The starting design is a 68-residue minibinder against a Roadblock/LAMTOR2 domain-containing protein from Micrococcales. All structures and binding effects here are inferred by computation, not observed in experiments.

Target sequence: MIIRQNGLQVAATLRHAVEGIRRVILVQRDGTPFSDDGPEHDRDRLGALVVASVEMAHHTAAGASLTGLATCTIRTDDGAVVAVPVGDRFALAVIVEPTVNLVLLQRVLQPQVDHLLALDGGA

Starting binder sequence: SIKVEHNKEAKKLIVEIGNFRIKTVEKDGELNVDIELYGAKAEDVEPIFKAFFSSGEFKEAIEIVKKQ

Folding the sequences together gives this model.
């Protein structure tokens, strides 16, 4: 079972390994924030964005007859959002500076997602 | 205008719609989806996605892919 401290610990681990992380948020699939190391004022709006991003990525993959989504990356002029489904109950998102090493981030994300999945499946 | 590049063997799909570029990349058995929003700031992403989904252009793009 995932608890809020698991999301906060994932955030701390990611920030230690990767420079340029602004925020790490774990949301339920309905968009409800579950853990968030960022400010409150835009938390609900960010949660909705994360779920919409994962949903768009899922539909894109399904359109190409692909299954299994590991990462959705949204790049803009002043930053990026990297969103990953965590089973069917959660999504993890990392908001980053535009200069972040995305290859490194994606590598270090995988063990964190696997860890959260193991906790979720452990009931 | 909608531009679609689809390589079924490489499991690669690129869809361009206006300022959106959506592509799939498979590496080491993992599927990644990159979405590039040209000329947008991160805070504008949600309203742009909302407008994009309501326009139907994404569904149209996926239908083009299915015909390939």
């Amino acid at each position: 079972m995932i608890i809020r401290q698991n999301g906060l610990q994932v955030a701390a681990t990611l920030r230690h390994a990767v420079e340029g992380i602004r925020r790490v948020i774990l949301v339920q699939r309905d968009g409800t924030p579950f853990s968030d190391d960022g400010p409150e004022h835009d938390r609900d709006r960010l949660g909705a964005l994360v779920v919409a991003s994962v949903e768009m990525a899922h539909h894109t993959a399904a359109g190409a007859s692909l299954t299994g989504l590991a990462t959705c990356t949204i790049r803009t002029d002043d930053g990026a959002v990297v969103a990953v489904p965590v089973g069917d109950r959660f999504a993890l998102a990392v908001i980053v500076e535009p200069t972040v090493n995305l290859v490194l981030l994606q590598r270090v994300l995988q063990p964190q997602v696997d860890h959260l999945l193991a906790l979720d499946g452990g009931a | 205008s909608i531009k679609v590049e689809h390589n079924k063997e490489a499991k690669k799909l690129i869809v361009e719609i206006g300022n959106f570029r959506i592509k799939t990349v498979e590496k080491d058995g993992e599927l990644n989806v990159d979405i590039e929003l040209y000329g947008a700031k991160a805070e504008d992403v949600e309203p742009i996605f909302k407008a994009f989904f309501s326009s139907g252009e994404f569904k149209e793009a996926i239908e083009i892919v299915k015909k390939q």

The binder's fourth strand pairs with a target strand: L31, V33, I35 and L37 make backbone hydrogen bonds along target A70 to R75, while D34 and E36 form salt bridges with target R75. The following loop meets target D77 and D78. The binder's helices lie against a target helix, with V45, F49, F52 and F53 from the first covering target L49 to M56, and F58, I62 and V65 from the second covering target H59 to A64.

Each round changes the incumbent, the best binder so far, which is initially the starting design. Changes carry forward only when a variant replaces it.

## Round 1

Is L31H+L37Q predicted to be tolerated without loss of affinity?

Result: No, predicted affinity is lost. Both leucines belong to the pairing strand, and L31 nestles among target A61, L66 and L69. Polar replacements plausibly suit this greasy surface poorly, but the variant cannot be placed reliably and neither change is isolated.

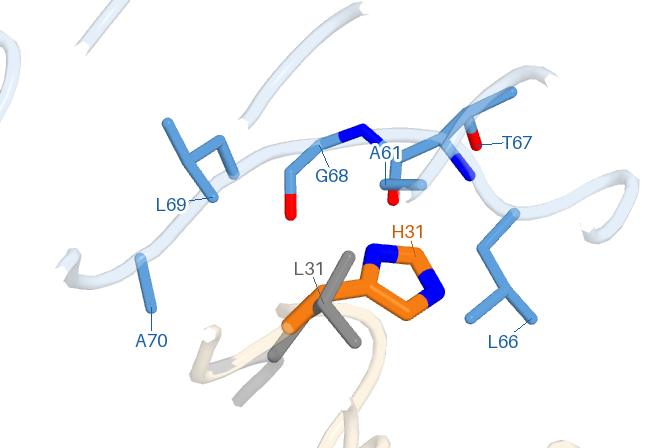
L31H beside target A61, L66 and L69, with the old side chain gray, the new one orange and target residues blue. Here and below, any dashes link polar atoms that lie close in one sampled model; the description keeps to bonds found in a majority of the models.

## Round 2

Is the I35L+F49N variant predicted to be the better binder?

Result: No, it is predicted worse. In the incumbent, I35 and F49 both rest on target M56 and I74. The variant has no dependable placement, perhaps because reshaping one side chain and making the other small and polar disrupts their shared hydrophobic patch.

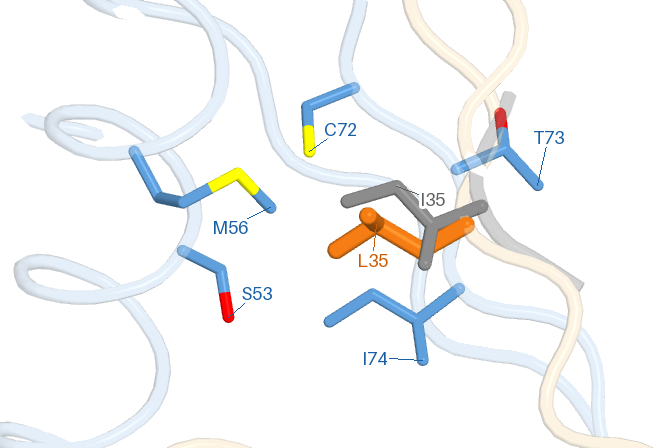
I35L with target M56, T73 and I74.

## Round 3

Would L13N be expected to compromise the binder's hold on the target?

Result: Yes, the predicted hold weakens. L13, on the second strand, touches target A64; with asparagine, the binder's position becomes uncertain. An amide is probably a poor partner for alanine's methyl group.

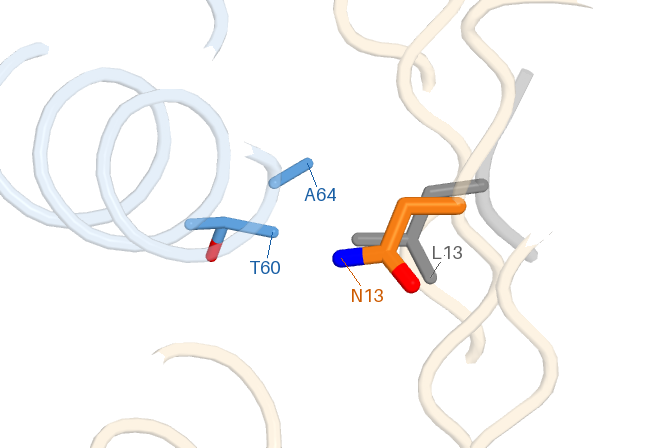
L13N near target T60 and A64.

## Round 4

What does E46R+F49V do to binding?

Result: It impairs predicted binding. On the first helix, E46 touches target L49, while F49 spans target A52, S53, M56 and I74. No convincing complex emerges for the variant, and the charge reversal, the much smaller valine or both could be responsible.

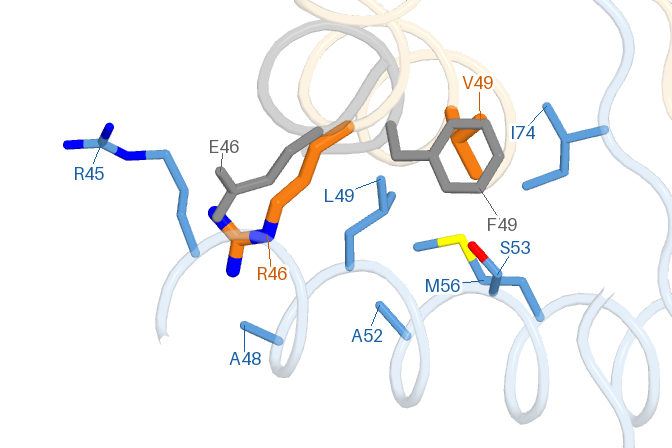
F49V and E46R with target R45, L49, M56 and I74.

## Round 5

Does binding rise after P47D+F49I?

Result: No, computed binding stays about flat. Position 47 makes no lasting target contact as either residue. I49 gives up target S53 but still reaches A52, M56 and I74, suggesting that a sizeable aliphatic side chain can stand in for the ring.

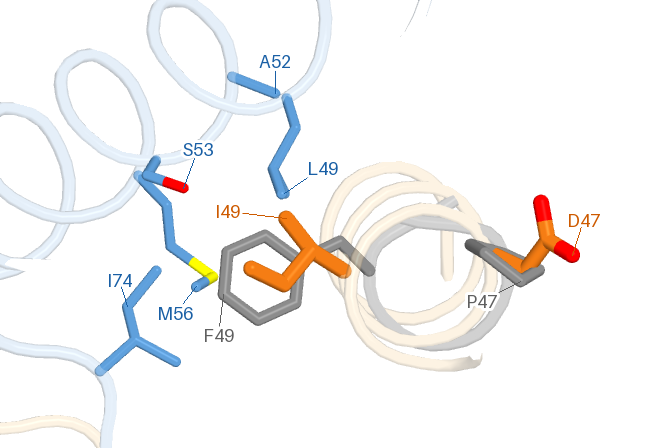
F49I and P47D with target A52, S53, M56 and I74.

## Round 6

Is K11M tolerated without loss of predicted affinity?

Result: No, modelled affinity drops. K11, on the second strand, has no consistent target contact in the starting design, and the methionine variant cannot be positioned with confidence. The contacts do not explain this loss.

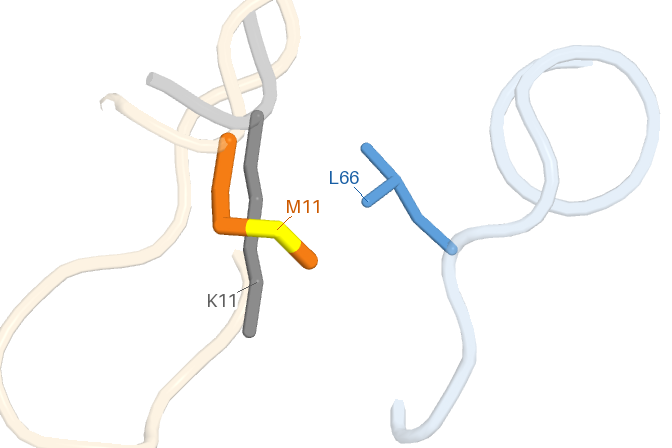
K11M near target L66.

## Round 7

Is the A42I variant predicted to bind better than the incumbent?

Result: Yes, it is predicted far better and becomes the incumbent. At the start of the first helix, A42 offers only a backbone hydrogen bond to target D78. Isoleucine keeps that bond and reaches target G79 and V81, apparently filling space that alanine leaves empty. Nearby, binder G39 gains a backbone hydrogen bond to target D77, and binder L37 settles against target I74.

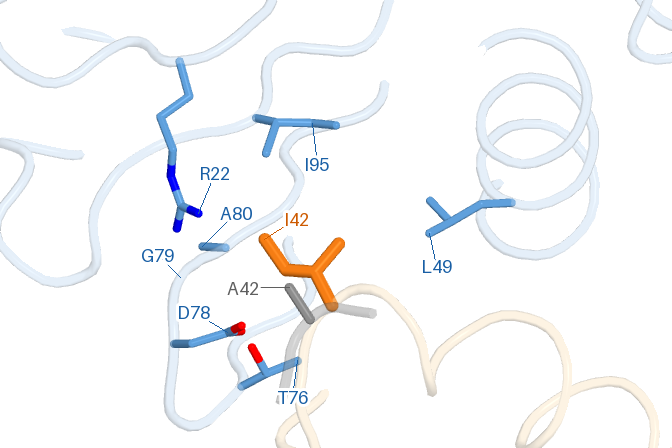
A42I among target L49, T76, D78, G79 and A80.

## Round 8

Would F53M+F58Y be likely to loosen the binder's hold?

Result: Unlikely; the hold is predicted to tighten, and both changes carry forward. Flexible M53 keeps phenylalanine's contacts with target M56 and H59 and adds E55. Y58 retains a ring against target M56 and H59 while gaining hydrogen bonds to H59 and T60. Both seem suited to this partly polar stretch of helix, and their contributions cannot be separated.

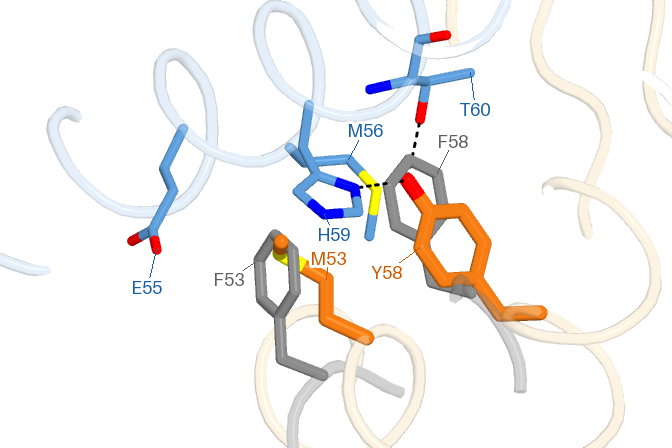
F58Y and F53M with target E55, M56, H59 and T60.

## Round 9

How does K41S+V45I affect binding?

Result: It leaves predicted binding about unchanged. The loop's K41 leans on target D78, which serine only grazes. I45 keeps valine's contacts with target L49 and I74 and adds T76. The changes may each be neutral, or may offset one another.

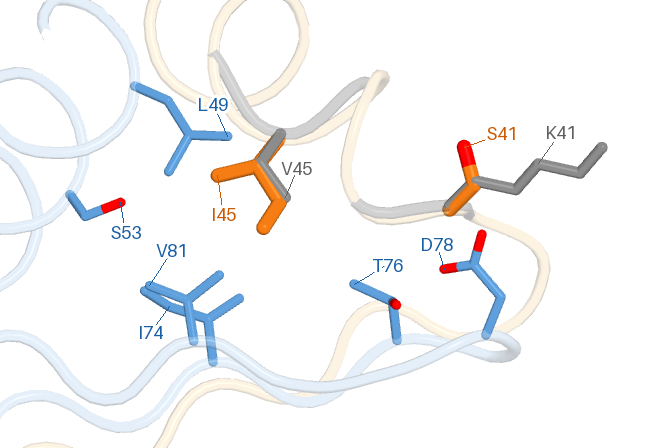
V45I and K41S with target L49, I74, T76 and D78.

## Round 10

Does binding strengthen with I22L+V45F?

Result: No, computed binding falls. L22, on the third strand, keeps target T60 and adds M56, while F45 meets target L49 and I74 just as valine does. Binder T24 and L31, however, both lose target A61. The bulky ring or leucine's different branching may shift how the binder sits.

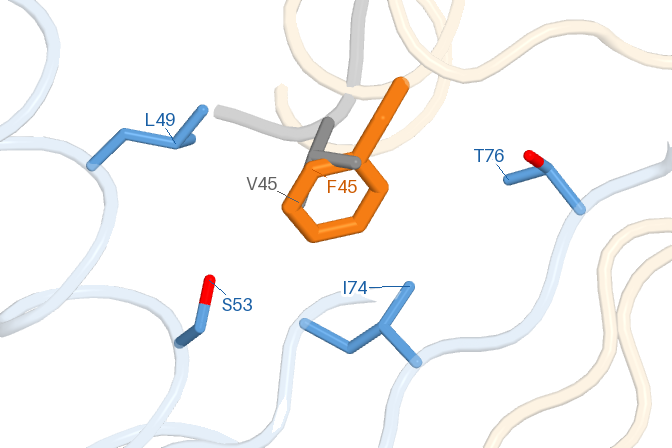
V45F beside target L49, S53, I74 and T76.

## Round 11

Can the binder accept L13E without losing predicted affinity?

Result: No, affinity is expected to decline. Glutamate touches target A64 as leucine does, so the contacts alone show no cause. Together with L13N, this suggests that polar groups here pay a price for being shielded from water.

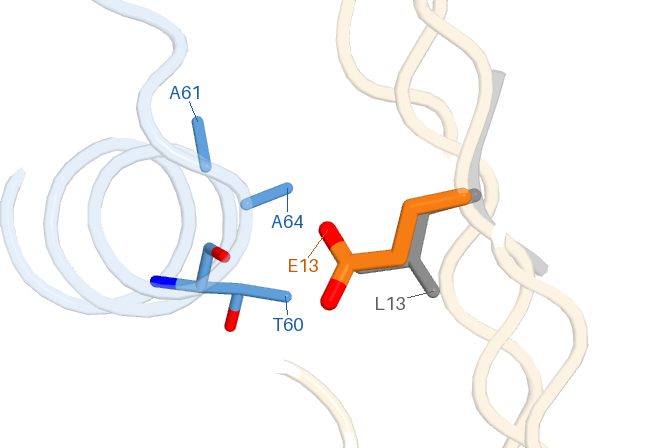
L13E near target T60, A61 and A64.

## Round 12

Is K11A+Y58F predicted to give the better binder?

Result: No, it is predicted far worse. In this incumbent K11 lies against target L66, which alanine hardly reaches. F58 stays on target M56 and H59 but, lacking the hydroxyl, forfeits the hydrogen bonds to H59 and T60. Binder F20 also loses target M56, and binder I62 loses target T60. The drop cannot be assigned to either change alone.

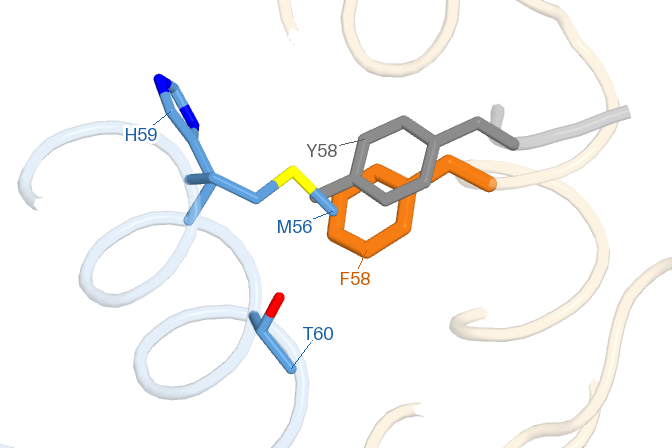
Y58F with target M56, H59 and T60.

## Round 13

Would F20M+F52A be expected to weaken the binder's grip?

Result: No, the predicted grip tightens, and this variant becomes the incumbent. Both phenylalanines press on target M56. Afterwards M20, on the third strand, keeps that contact and binder A52 only brushes it, while binder I35 regains its own contact with M56 and D34 lies against target R75. Removing the rings may relieve crowding around the target methionine, though neither change is tested alone.

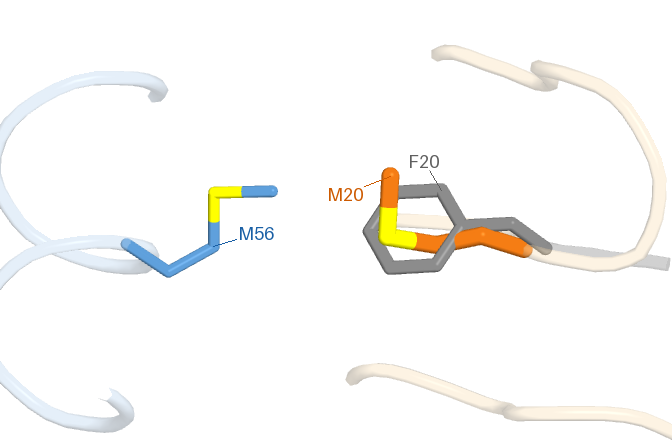
F20M beside target M56.

## Round 14

What effect does K41S+F49I have on binding?

Result: Modelled binding is essentially unchanged. Serine again only skims target D78. I49 keeps target A52, S53 and M56 but loses I74, and binder I42 loses target V81. New contacts from binder I22 to target M56 and binder I62 to target H59 may compensate.

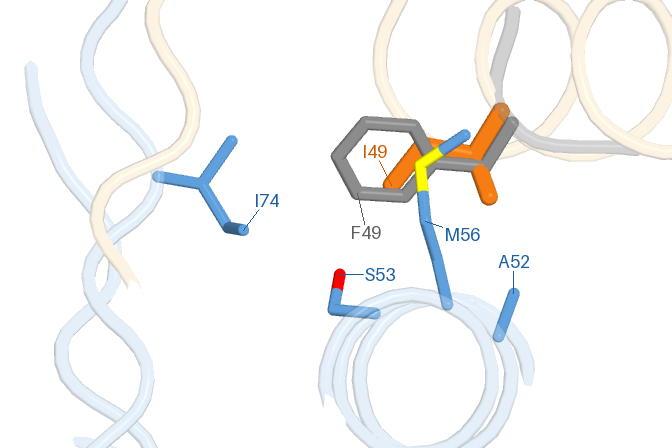
F49I with target A52, S53, M56 and I74.

## Round 15

Does binding increase after L31W+F49V?

Result: No, it is predicted to fall. Tryptophan loses leucine's contacts with target A61, T67 and L69, and its backbone hydrogen bonds move from target A70 and T71 to G68 and A70, as though it were too large for the site. V49 no longer reaches target S53 or I74. Either disturbance could contribute.

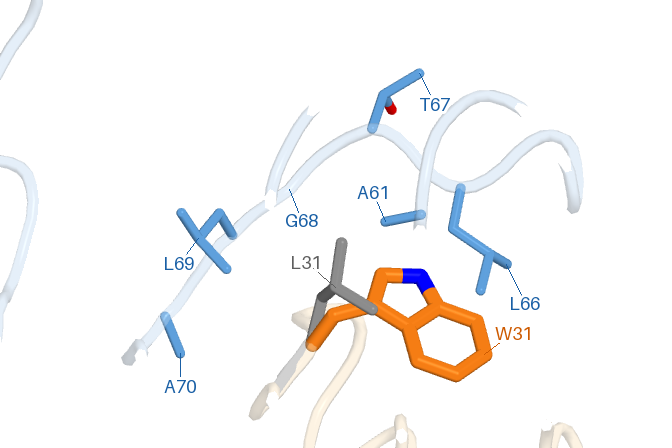
L31W against target A61 and the loop from L66 to A70.

## Round 16

Is T24A+Y58F expected to be tolerated without loss of affinity?

Result: Yes, with predicted affinity about the same, so the incumbent stays. Shortening T24 leaves only slight contact with target A61. F58 loses the hydrogen bonds to target T60 but rests on M56, H59 and T60, while binder L13 gains target T60 and A64. The hydroxyl thus looks dispensable here, hinting that the loss in round 12 involves K11A or that incumbent's other residues.

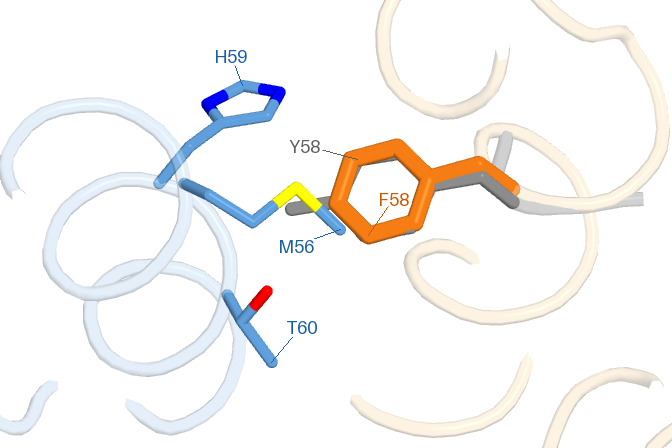
Y58F beside target M56, H59 and T60.

## Round 17

Would V33W+D34S likely compromise the binder's hold?

Result: Yes, the predicted hold is far weaker. V33 fits against target A57 and L69 within the strand pairing. Tryptophan keeps the backbone bonds but leaves L69 and spreads onto target M56, T60 and C72, seemingly displacing binder M20 and I22 from the target helix. S34 touches target T73 but cannot keep the salt bridge to R75. Both crowding and the missing charge may matter.

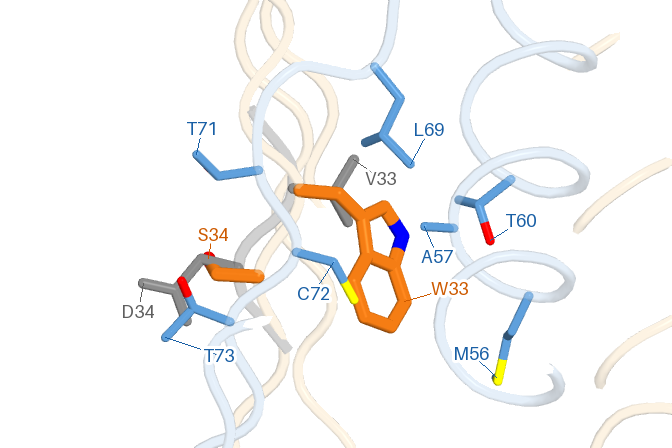
V33W and D34S with target M56, A57, T60, L69 and T73.

## Round 18

What does F49L do to binding?

Result: It leaves computed binding much the same. Leucine keeps target S53 and M56 while letting go of A52 and I74. This lone change suggests that the position needs hydrophobic bulk more than an aromatic ring.

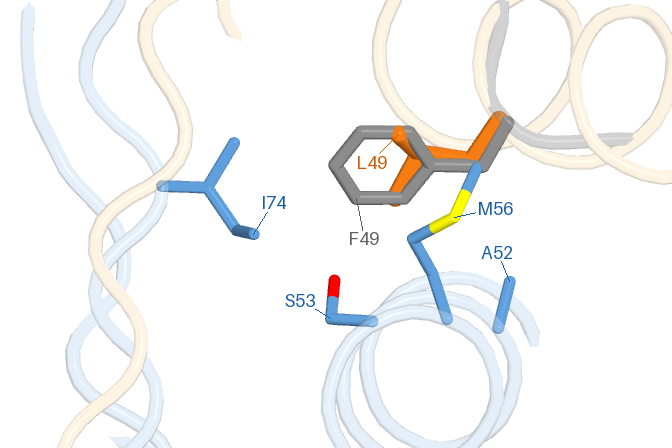
F49L with target A52, S53, M56 and I74.

## Round 19

Does binding rise after E26V?

Result: No, predicted binding stays roughly level. Glutamate and valine both touch target L66 from the third strand. The contact probably relies on side-chain carbons that either can supply, with little role for the charge.

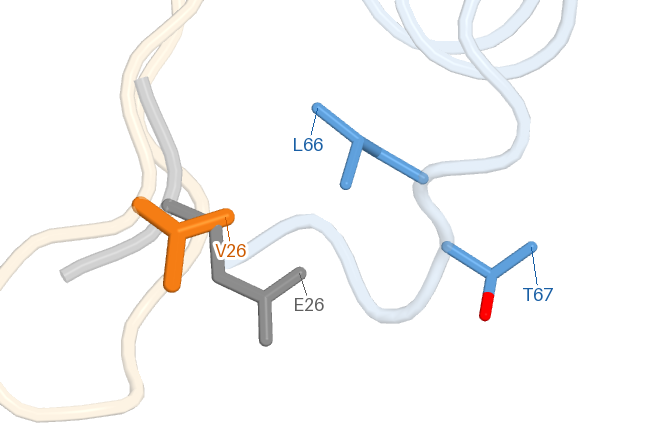
E26V near target L66 and T67.

## What the target wants

The best design is the variant from round 13. It carries F20M+A42I+F52A+F53M+F58Y and is predicted to bind far better than the start, with a confidently modelled interface.

Final binder sequence: SIKVEHNKEAKKLIVEIGNMRIKTVEKDGELNVDIELYGAKIEDVEPIFKAAMSSGEYKEAIEIVKKQ

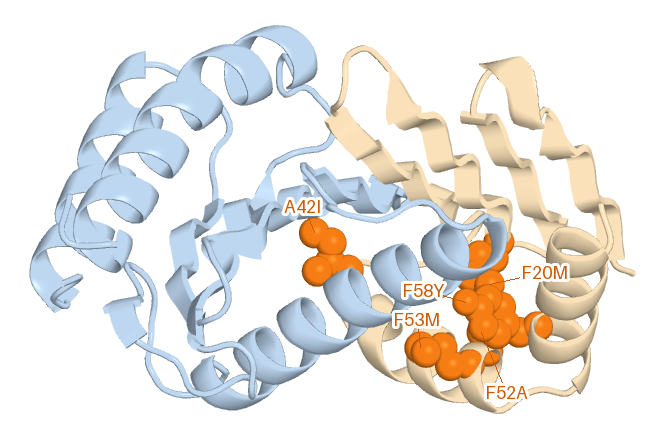
The final complex, with the target pale blue, the binder pale orange and side chains that differ from the start as orange spheres.

The predictions favor a binder that pairs its strand with target A70 to R75 and covers the neighboring helix with well-fitted hydrophobic side chains. Along that strand they favor keeping aliphatic L31, V33, I35 and L37, with acidic D34 facing target R75. The clearest single gain comes from isoleucine at binder position 42, reaching target G79 to V81.

Against the target helix, binder position 45 accepts valine or isoleucine, and position 49 accepts phenylalanine, leucine or isoleucine. Around target M56 to T60, the predictions favor binder M20 with A52, and M53 with Y58, over the original phenylalanines, with each gain supported only as a pair.

They argue against polar residues at binder position 13 and against replacing K11. Variants with large rings at 31, 33 or 45, or with valine or asparagine at 49, also fare worse, although always alongside another change. At these positions, the predictions favor filling the available space without overfilling it.